Nanobody variants against a Zitchvirus helix-turn-helix DNA binding domain protein

The target is a helix-turn-helix DNA binding domain protein from Zitchvirus, possibly a single domain of it: MPACTSCGEKIIFATTANGKQMPVDELPNMTKGNQRLVRLDDGLWGAESLGAVAAQQARDAGELLYLSHFATCPRGPAHRRR

The starting nanobody, numbered sequentially rather than by an antibody scheme: QVQLQESGGGLVQPGGSLRLSCAASGFTISDYNMSWVRQAPGEGREWVSSILKRGDITYYADSVKGRFTIARDNVKNTLYLLMDSLKSDDTAVYYCARHAPTKYTRPESWGQGTQVTVSS

Folding the sequences together gives this model.
Amino acid sequence: MPACTSCGEKIIFATTANGKQMPVDELPNMTKGNQRLVRLDDGLWGAESLGAVAAQQARDAGELLYLSHFATCPRGPAHRRR
Amino acid sequence: QVQLQESGGGLVQPGGSLRLSCAASGFTISDYNMSWVRQAPGEGREWVSSILKRGDITYYADSVKGRFTIARDNVKNTLYLLMDSLKSDDTAVYYCARHAPTKYTRPESWGQGTQVTVSS
């Protein structure tokens, strides 16, 4: 199972709309999650970022949403840059 | 053949308790993330609780934390919602939901629901 090389927390790698790899926390965050994970046809994960209103609506309807690990990593300040 | 059948609802006084059941057939409940979602009259659906296929990891809406417990019995292929300290705001139809295996994050299948009514 993939893990952050800096902190060891479990993550899922997902491809963003821009084609970049983004680590997301393995477990959903039902308070602040804004990433919708979808399983692509090749078996890899894609991520769609939802705006705050859409994310709240999705979570209220029972959709499990995730956060970027860049936002939650305990060693995060060094990782959250461009 | 995927079926979810909720039961255990009823009329209860404030402060009372109920246990809801969701019998699953056509699939193995432990292979899926499962949720309870409720809908009060004239309102949209409100997520209540989820249990991940990964072990004992559970989530609760703030409105029910400390009062409700989600659990599953893999032998009986059944999901439960144990509800304590019920309030009038908990009055709703409660649905059991299975999340999509290929779109991991979304509920895709629901049962017909069971009515919970909390009246003083």

Every structure and every effect on binding described here is computed, not measured.

Round 1 makes L52K+Y59F in the binder's CDR2. The starting design cannot be placed reliably on the target, so Leu52 and Tyr59 have no assignable partners. Note re L52K+Y59F: it weakens predicted affinity for the target. The variant, with an added charge and one hydroxyl fewer, has no dependable pose either, so contacts cannot explain the drop. The starting design remains the current lead.

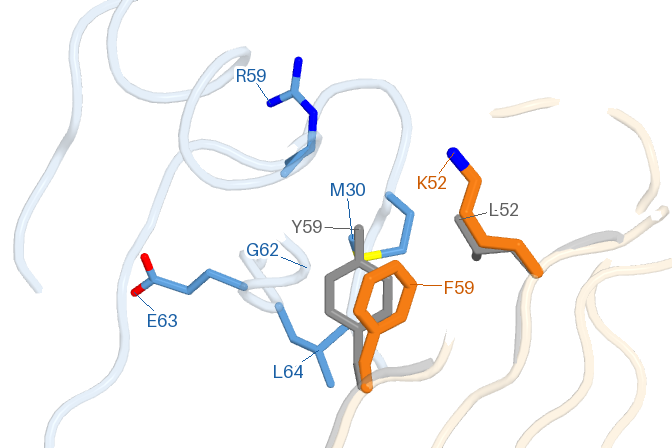
L52K+Y59F near target Met30, Arg59, Gly62, Glu63 and Leu64, with the old binder laid onto the new pose, old side chains in gray, new ones in orange and target residues in blue. Each close-up shows one of several predicted models, with close polar atoms joined by dashes; the discussion ignores those that don't recur across predictions.

Round 2 tries I57L+T105V, in CDR2 and CDR3, with the partners of binder Ile57 and Thr105 likewise unknown. Here's the takeaway for I57L+T105V: predicted binding deteriorates. Both swaps roughly preserve size, moving a branch at 57 and replacing a hydroxyl with a methyl at 105. The pose stays uncertain and offers no explanation, and neither swap is kept.

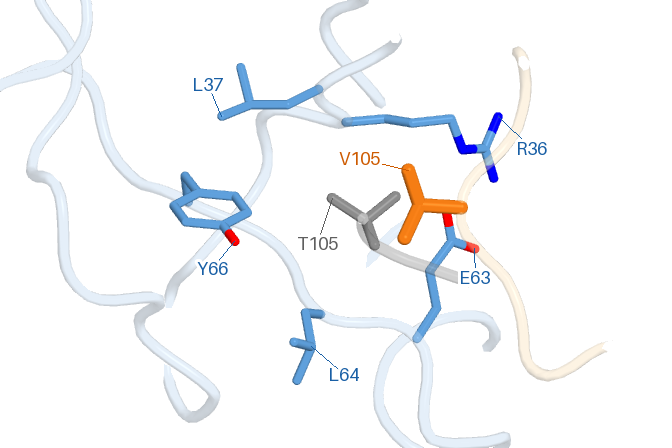
T105V with target Arg36, Leu37, Glu63, Leu64 and Tyr66.

Round 3 replaces two binder tyrosines, still without assignable contacts, through Y59L+Y104G. The Y59L+Y104G variant is predicted to bind more strongly, and it becomes the current lead. A pose can now be read: in CDR2, Leu59 rests against target Pro28, while in CDR3, Gly104 only grazes target Leu37 and Val38. A compact aliphatic side chain may suit that loop proline better than an aromatic ring does, but the paired swaps cannot be credited separately.

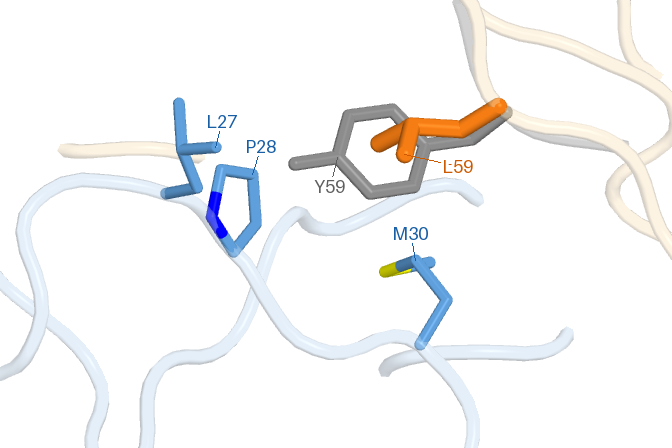
Y59L with target Leu27, Pro28 and Met30.

Round 4 applies K103V+G104Y to CDR3, where Lys103 has no consistent partner and Gly104 skims the target strand at Leu37 and Val38. Note re K103V+G104Y: it improves predicted affinity, and both swaps are carried forward. Binder Val103 packs against target Arg36. The restored Tyr104 lies against target Leu37 and Trp45 and makes a backbone-to-backbone hydrogen bond with that leucine.

Elsewhere, binder Thr102 gains a backbone hydrogen bond with target Arg39, and binder Val37 and Ser50 meet target Ala61 and Leu64, respectively. The salt bridge from binder Arg106 to target Glu63 is lost. CDR3 seems to be pairing with the target strand: valine favors an extended backbone and removes a positive charge near Arg36, while tyrosine supplies a packing surface that glycine lacks. Either swap, or both, could be responsible.

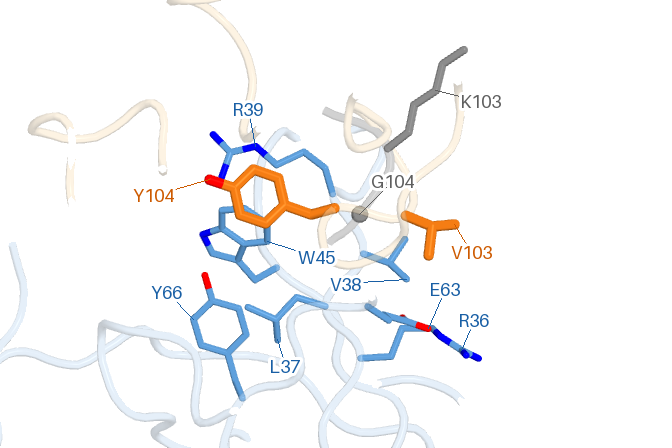
K103V+G104Y with target Arg36, Leu37, Val38, Arg39 and Trp45.

Round 5 tests T105A+P107N. Binder Thr105 nestles among target Arg36, Leu37, Glu63, Leu64 and Tyr66, hydrogen bonding to Glu63 and, backbone to backbone, to Leu64. Binder Pro107 sits against target Gly62 and Glu63. Here's the takeaway for T105A+P107N: modelled binding deteriorates sharply, and the pair is dropped.

Neither new residue holds a contact. Binder Val103 picks up target Val38 and binder Tyr104 reaches target Asp41, but the backbone bond to target Arg39 disappears, as does the packing by binder Val37 and Ser50. This suggests that CDR3 slips when it loses both the threonine's hydroxyl and the proline's rigidity.

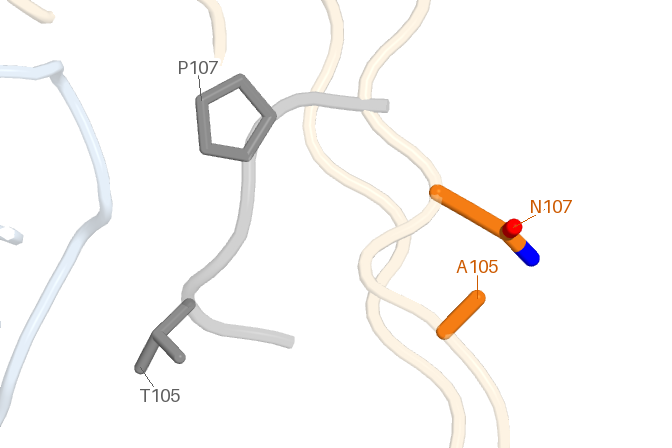
T105A+P107N, with the old binder laid onto the new pose and no target residue near enough to draw.

Round 6 introduces L59W+P101E. Binder Leu59 leans on target Pro28, and binder Pro101 just brushes target Arg39. The L59W+P101E variant is expected to bind much less strongly, so the current lead stands. No trustworthy pose remains from which to read a cause. Tryptophan may be too bulky beside Pro28, or the loss of proline may loosen CDR3.

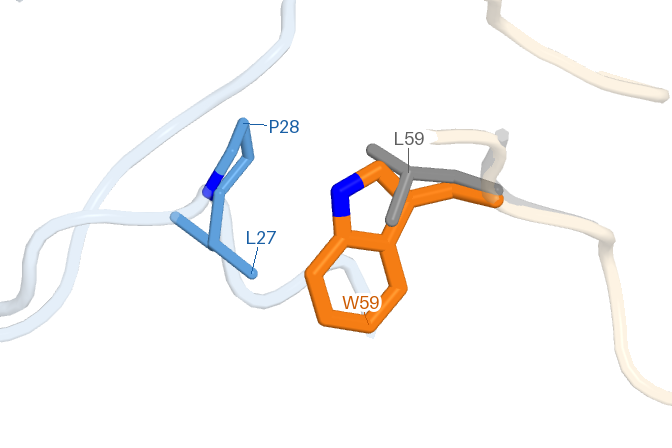
L59W with target Leu27 and Pro28, the variant laid onto the earlier design's pose.

Round 7 removes two hydroxyls with Y104F+T105V. Binder Tyr104 covers target Leu37 and Trp45, while binder Thr105 bridges the target's strand and its Glu63 loop. Note re Y104F+T105V: it greatly weakens predicted affinity and is set aside. Although the side chains hardly change shape, the binder can no longer be placed with confidence. Valine cannot replace the threonine's hydrogen bond to target Glu63, which is a plausible cause and fits round 2, though T105V has a companion swap both times.

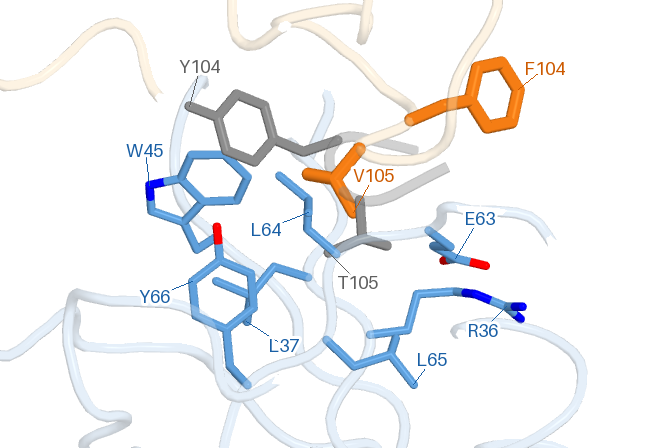
Y104F+T105V with target Arg36, Leu37, Trp45, Glu63, Leu64 and Tyr66.

Round 8 makes the single swap P107W, at the CDR3 proline that lies against target Gly62 and Glu63. Here's the takeaway for P107W: predicted binding falls steeply, and proline stays. The variant has no reliable pose. The large indole probably fits poorly so close to the target loop, and the swap also releases the backbone restraint that proline provides.

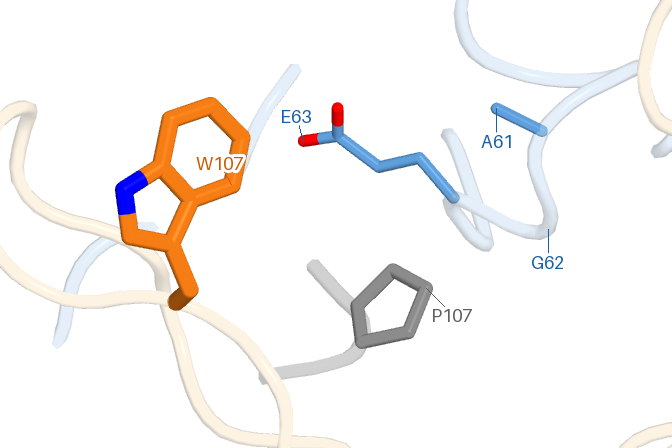
P107W with target Ala61, Gly62 and Glu63.

Round 9 turns to CDR2 with L52I+R54K. Binder Leu52 contacts target Pro28, and binder Arg54 lies along target Glu26 and forms a salt bridge with it. The L52I+R54K variant is predicted to bind far less strongly and is not kept. Ile52 makes only glancing contact with target Pro28 and Leu64, and Lys54 keeps the salt bridge but loses the packing. Preserving hydrophobicity and charge is apparently not enough when the fit loosens, although the share of each swap is unknown.

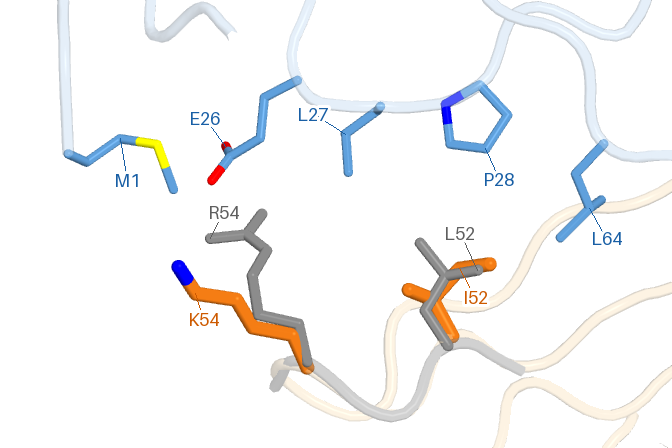
L52I+R54K with target Glu26, Leu27, Pro28 and Leu64.

Round 10 tests R106Y. Binder Arg106 rests on target Glu63, close to the like charge of target Arg36. Note re R106Y: it weakens computed affinity by a wide margin, so arginine is retained. Tyr106 still meets Glu63, but binder Val37, Ser50 and Val103 lose their packing against target Ala61, Leu64 and Arg36, respectively. A flexible, positive side chain beside the glutamate may be worth more than relief from the nearby repulsion.

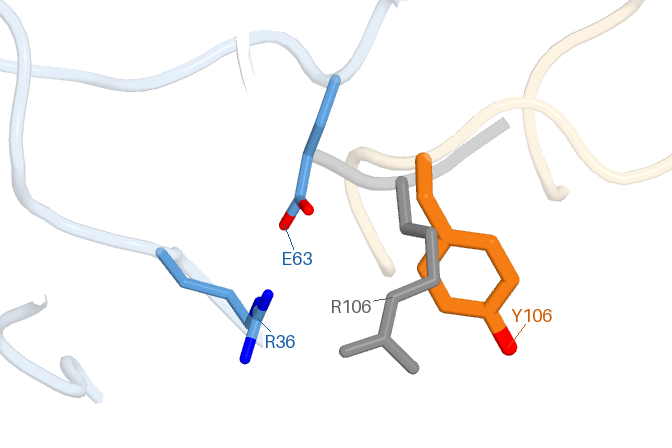
R106Y with target Arg36 and Glu63.

Round 11 makes P107D, again replacing the binder proline that touches target Gly62 and Glu63. Here's the takeaway for P107D: binding is expected to deteriorate severely, and the current lead is unchanged. The pose becomes uncertain. Aspartate could be repelled by Glu63, but because neutral tryptophan also fares badly, the loss of proline's compact, rigid ring is the simpler shared explanation.

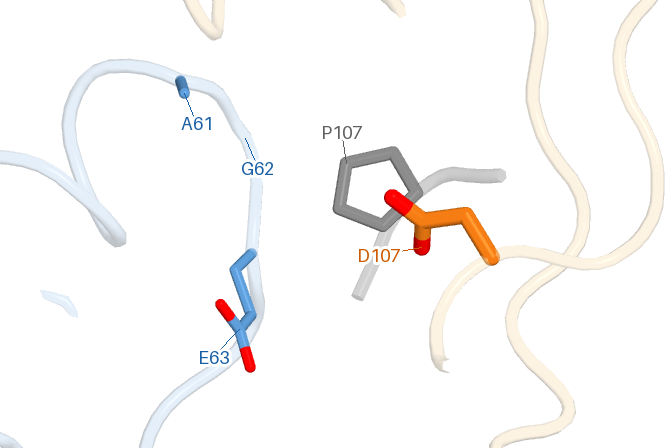
P107D with target Ala61, Gly62 and Glu63.

Round 12 tries A100S in CDR3, where Ala100 has no lasting contact with the target. The A100S variant is predicted to bind more strongly, and it becomes the current lead. Ser100 has no steady partner on the target either, so its contacts do not explain the gain. The hydroxyl might help the loop hold its shape, but that is conjecture.

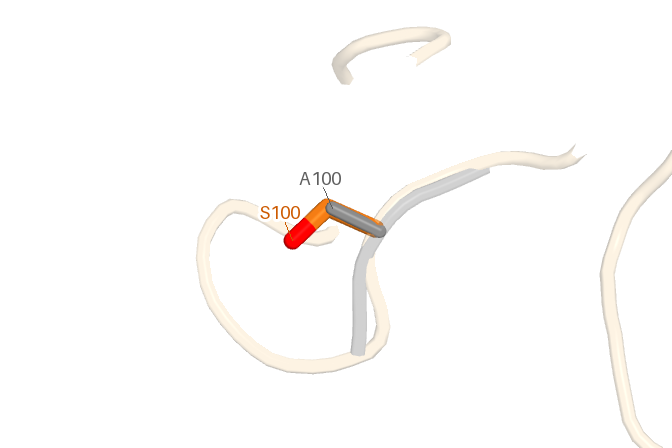
A100S, with no target residue close enough to be shown.

Round 13 combines R54K+Y104G. Binder Arg54 packs and pairs its charge with target Glu26, near the positive target Lys10. Binder Tyr104 has its backbone bond to target Leu37 and packs against that residue and Trp45. Note re R54K+Y104G: it weakens predicted affinity, and both swaps are discarded.

This time Lys54 keeps both packing and salt bridge, whereas Gly104 loses the backbone bond and only skims the target. Binder Val103 and Thr105 come away from target Arg36 and binder Ser50 from target Leu64, although binder Asn33 and Leu52 pick up target Leu64 and Pro28. The missing ring looks the likelier cause, which would suggest that round 3 gains in spite of its glycine. No single swap confirms this.

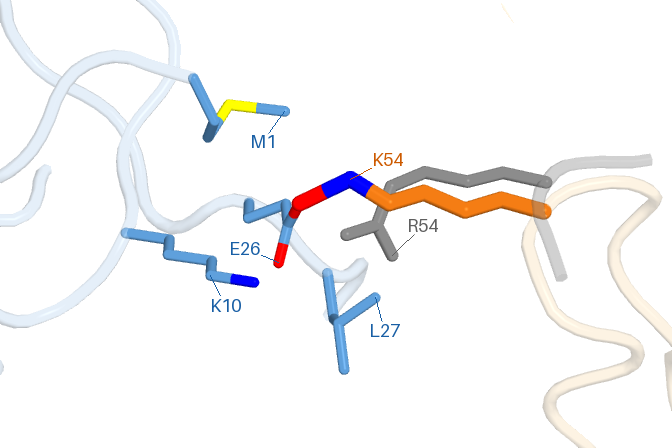
R54K with target Met1, Lys10, Glu26 and Leu27.

Round 14 applies T102N+R106P. Binder Thr102 shares a backbone hydrogen bond with target Arg39, and binder Arg106 lies on target Glu63. Here's the takeaway for T102N+R106P: modelled binding deteriorates heavily, and the pair is not adopted. Asn102 and Pro106 scarcely reach those partners. Binder Asn33 and Leu52 again gain contacts, but binder Tyr104 loses its backbone bond, and Ser50 and Val103 lose their packing. The pairing with the target strand seems to come undone, perhaps because proline bends the loop or because asparagine is less suited to an extended backbone.

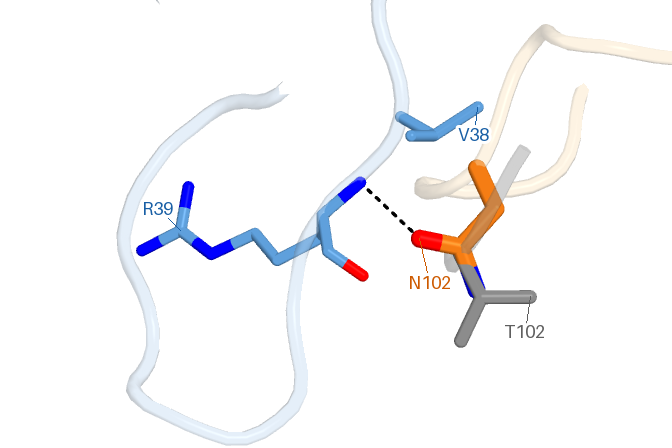
T102N with target Val38 and Arg39.

Round 15 tests T105M+P107N. In the current lead, Thr105 touches target Arg36, Leu37 and Glu63 through Tyr66, with hydrogen bonds to Glu63 and the backbones of Leu37 and Leu64. Binder Pro107 still sits on target Gly62 and Glu63. The T105M+P107N variant is expected to bind much less strongly and is dropped.

Both new residues lose hold of the target. Binder Thr102 gives up its backbone bond and Ser50 and Val103 their packing. New contacts from binder Asn33 and Leu52, and a hydrogen bond from binder His99 to the backbone of target Gly62, apparently do not compensate. Methionine is long and lacks a hydroxyl, but P107N is shared with round 5 and could account for much of both losses.

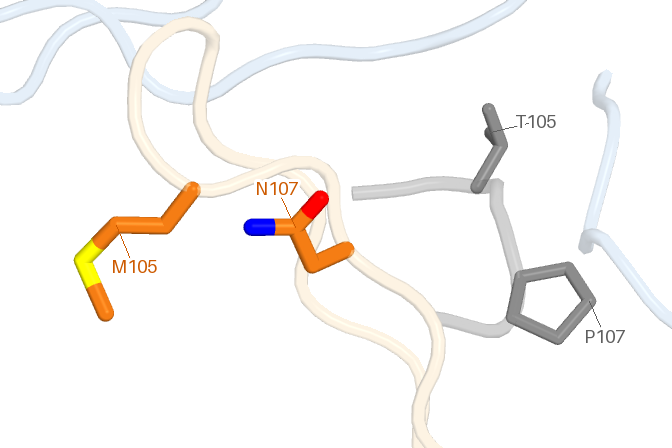
T105M+P107N, with the old binder laid onto the new pose and no target residue within drawing range.

Round 16 makes T102F, at the binder residue whose backbone bonds to target Arg39. Note re T102F: it leaves predicted affinity about as is, and the current lead keeps its threonine. Phe102 makes the same backbone bond, and binder Val103 adds a contact with target Val38. A contact made through the main chain can plausibly tolerate quite different side chains, provided the backbone stays in place.

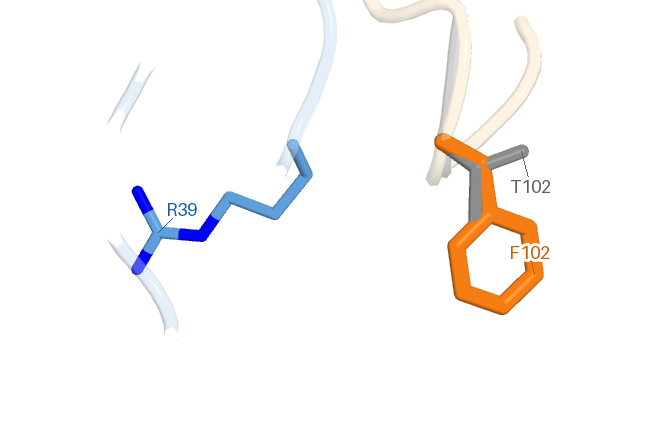
T102F with target Arg39.

The best design overall comes from round 12 and differs from the start by Y59L+A100S+K103V. It is predicted to bind far better than the start, with moderate confidence in the modelled interface.

Its sequence is: QVQLQESGGGLVQPGGSLRLSCAASGFTISDYNMSWVRQAPGEGREWVSSILKRGDITLYADSVKGRFTIARDNVKNTLYLLMDSLKSDDTAVYYCARHSPTVYTRPESWGQGTQVTVSS

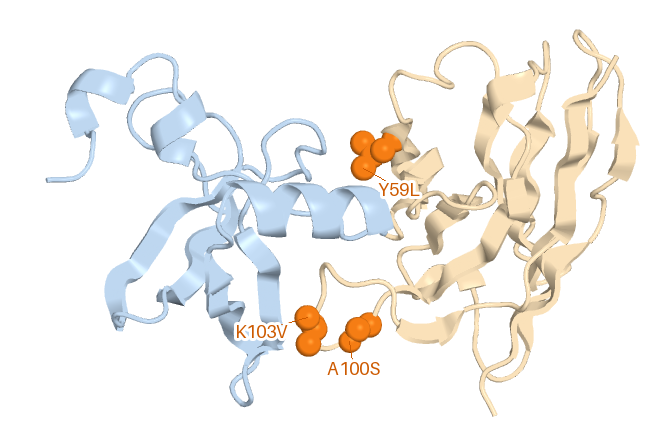
The whole final complex, with the target in pale blue, the binder in pale orange and the side chains of Y59L+A100S+K103V as orange spheres.

The predictions favor a binder whose CDR3 runs along the target strand from Arg36 to Arg39 while also holding the target loop from Gly62 to Tyr66. On the binder, that means backbone hydrogen bonds from 102 and 104, a small branched hydrophobe such as valine at 103, and a tyrosine at 104 to cover target Leu37 and Trp45. Binder Thr105 is the most connected residue and appears to need both its compact shape and its hydroxyl. Single swaps support arginine at 106, proline at 107 and serine at 100, while 102 accepts threonine or phenylalanine.

Around that core, the models favor binder Leu59 against target Pro28, binder Arg54 paired with target Glu26, and leucine kept at 52. Binder Ile57 meets target Leu27, and binder Ser50 and His99 meet target Leu64. The framework contributes through positions that are not varied here: binder Val37 and Arg45 touch target Ala61, and binder Trp47 packs against target Met30 and Gly62 and shares a backbone bond with target Asp60.

The predictions argue most directly against a bulky or acidic replacement for binder Pro107 and against tyrosine at 106. On the weaker evidence of paired swaps, they also disfavor aromatic rings at 59, glycine at 104 and any loss of the hydroxyl at 105, even when the swap looks conservative.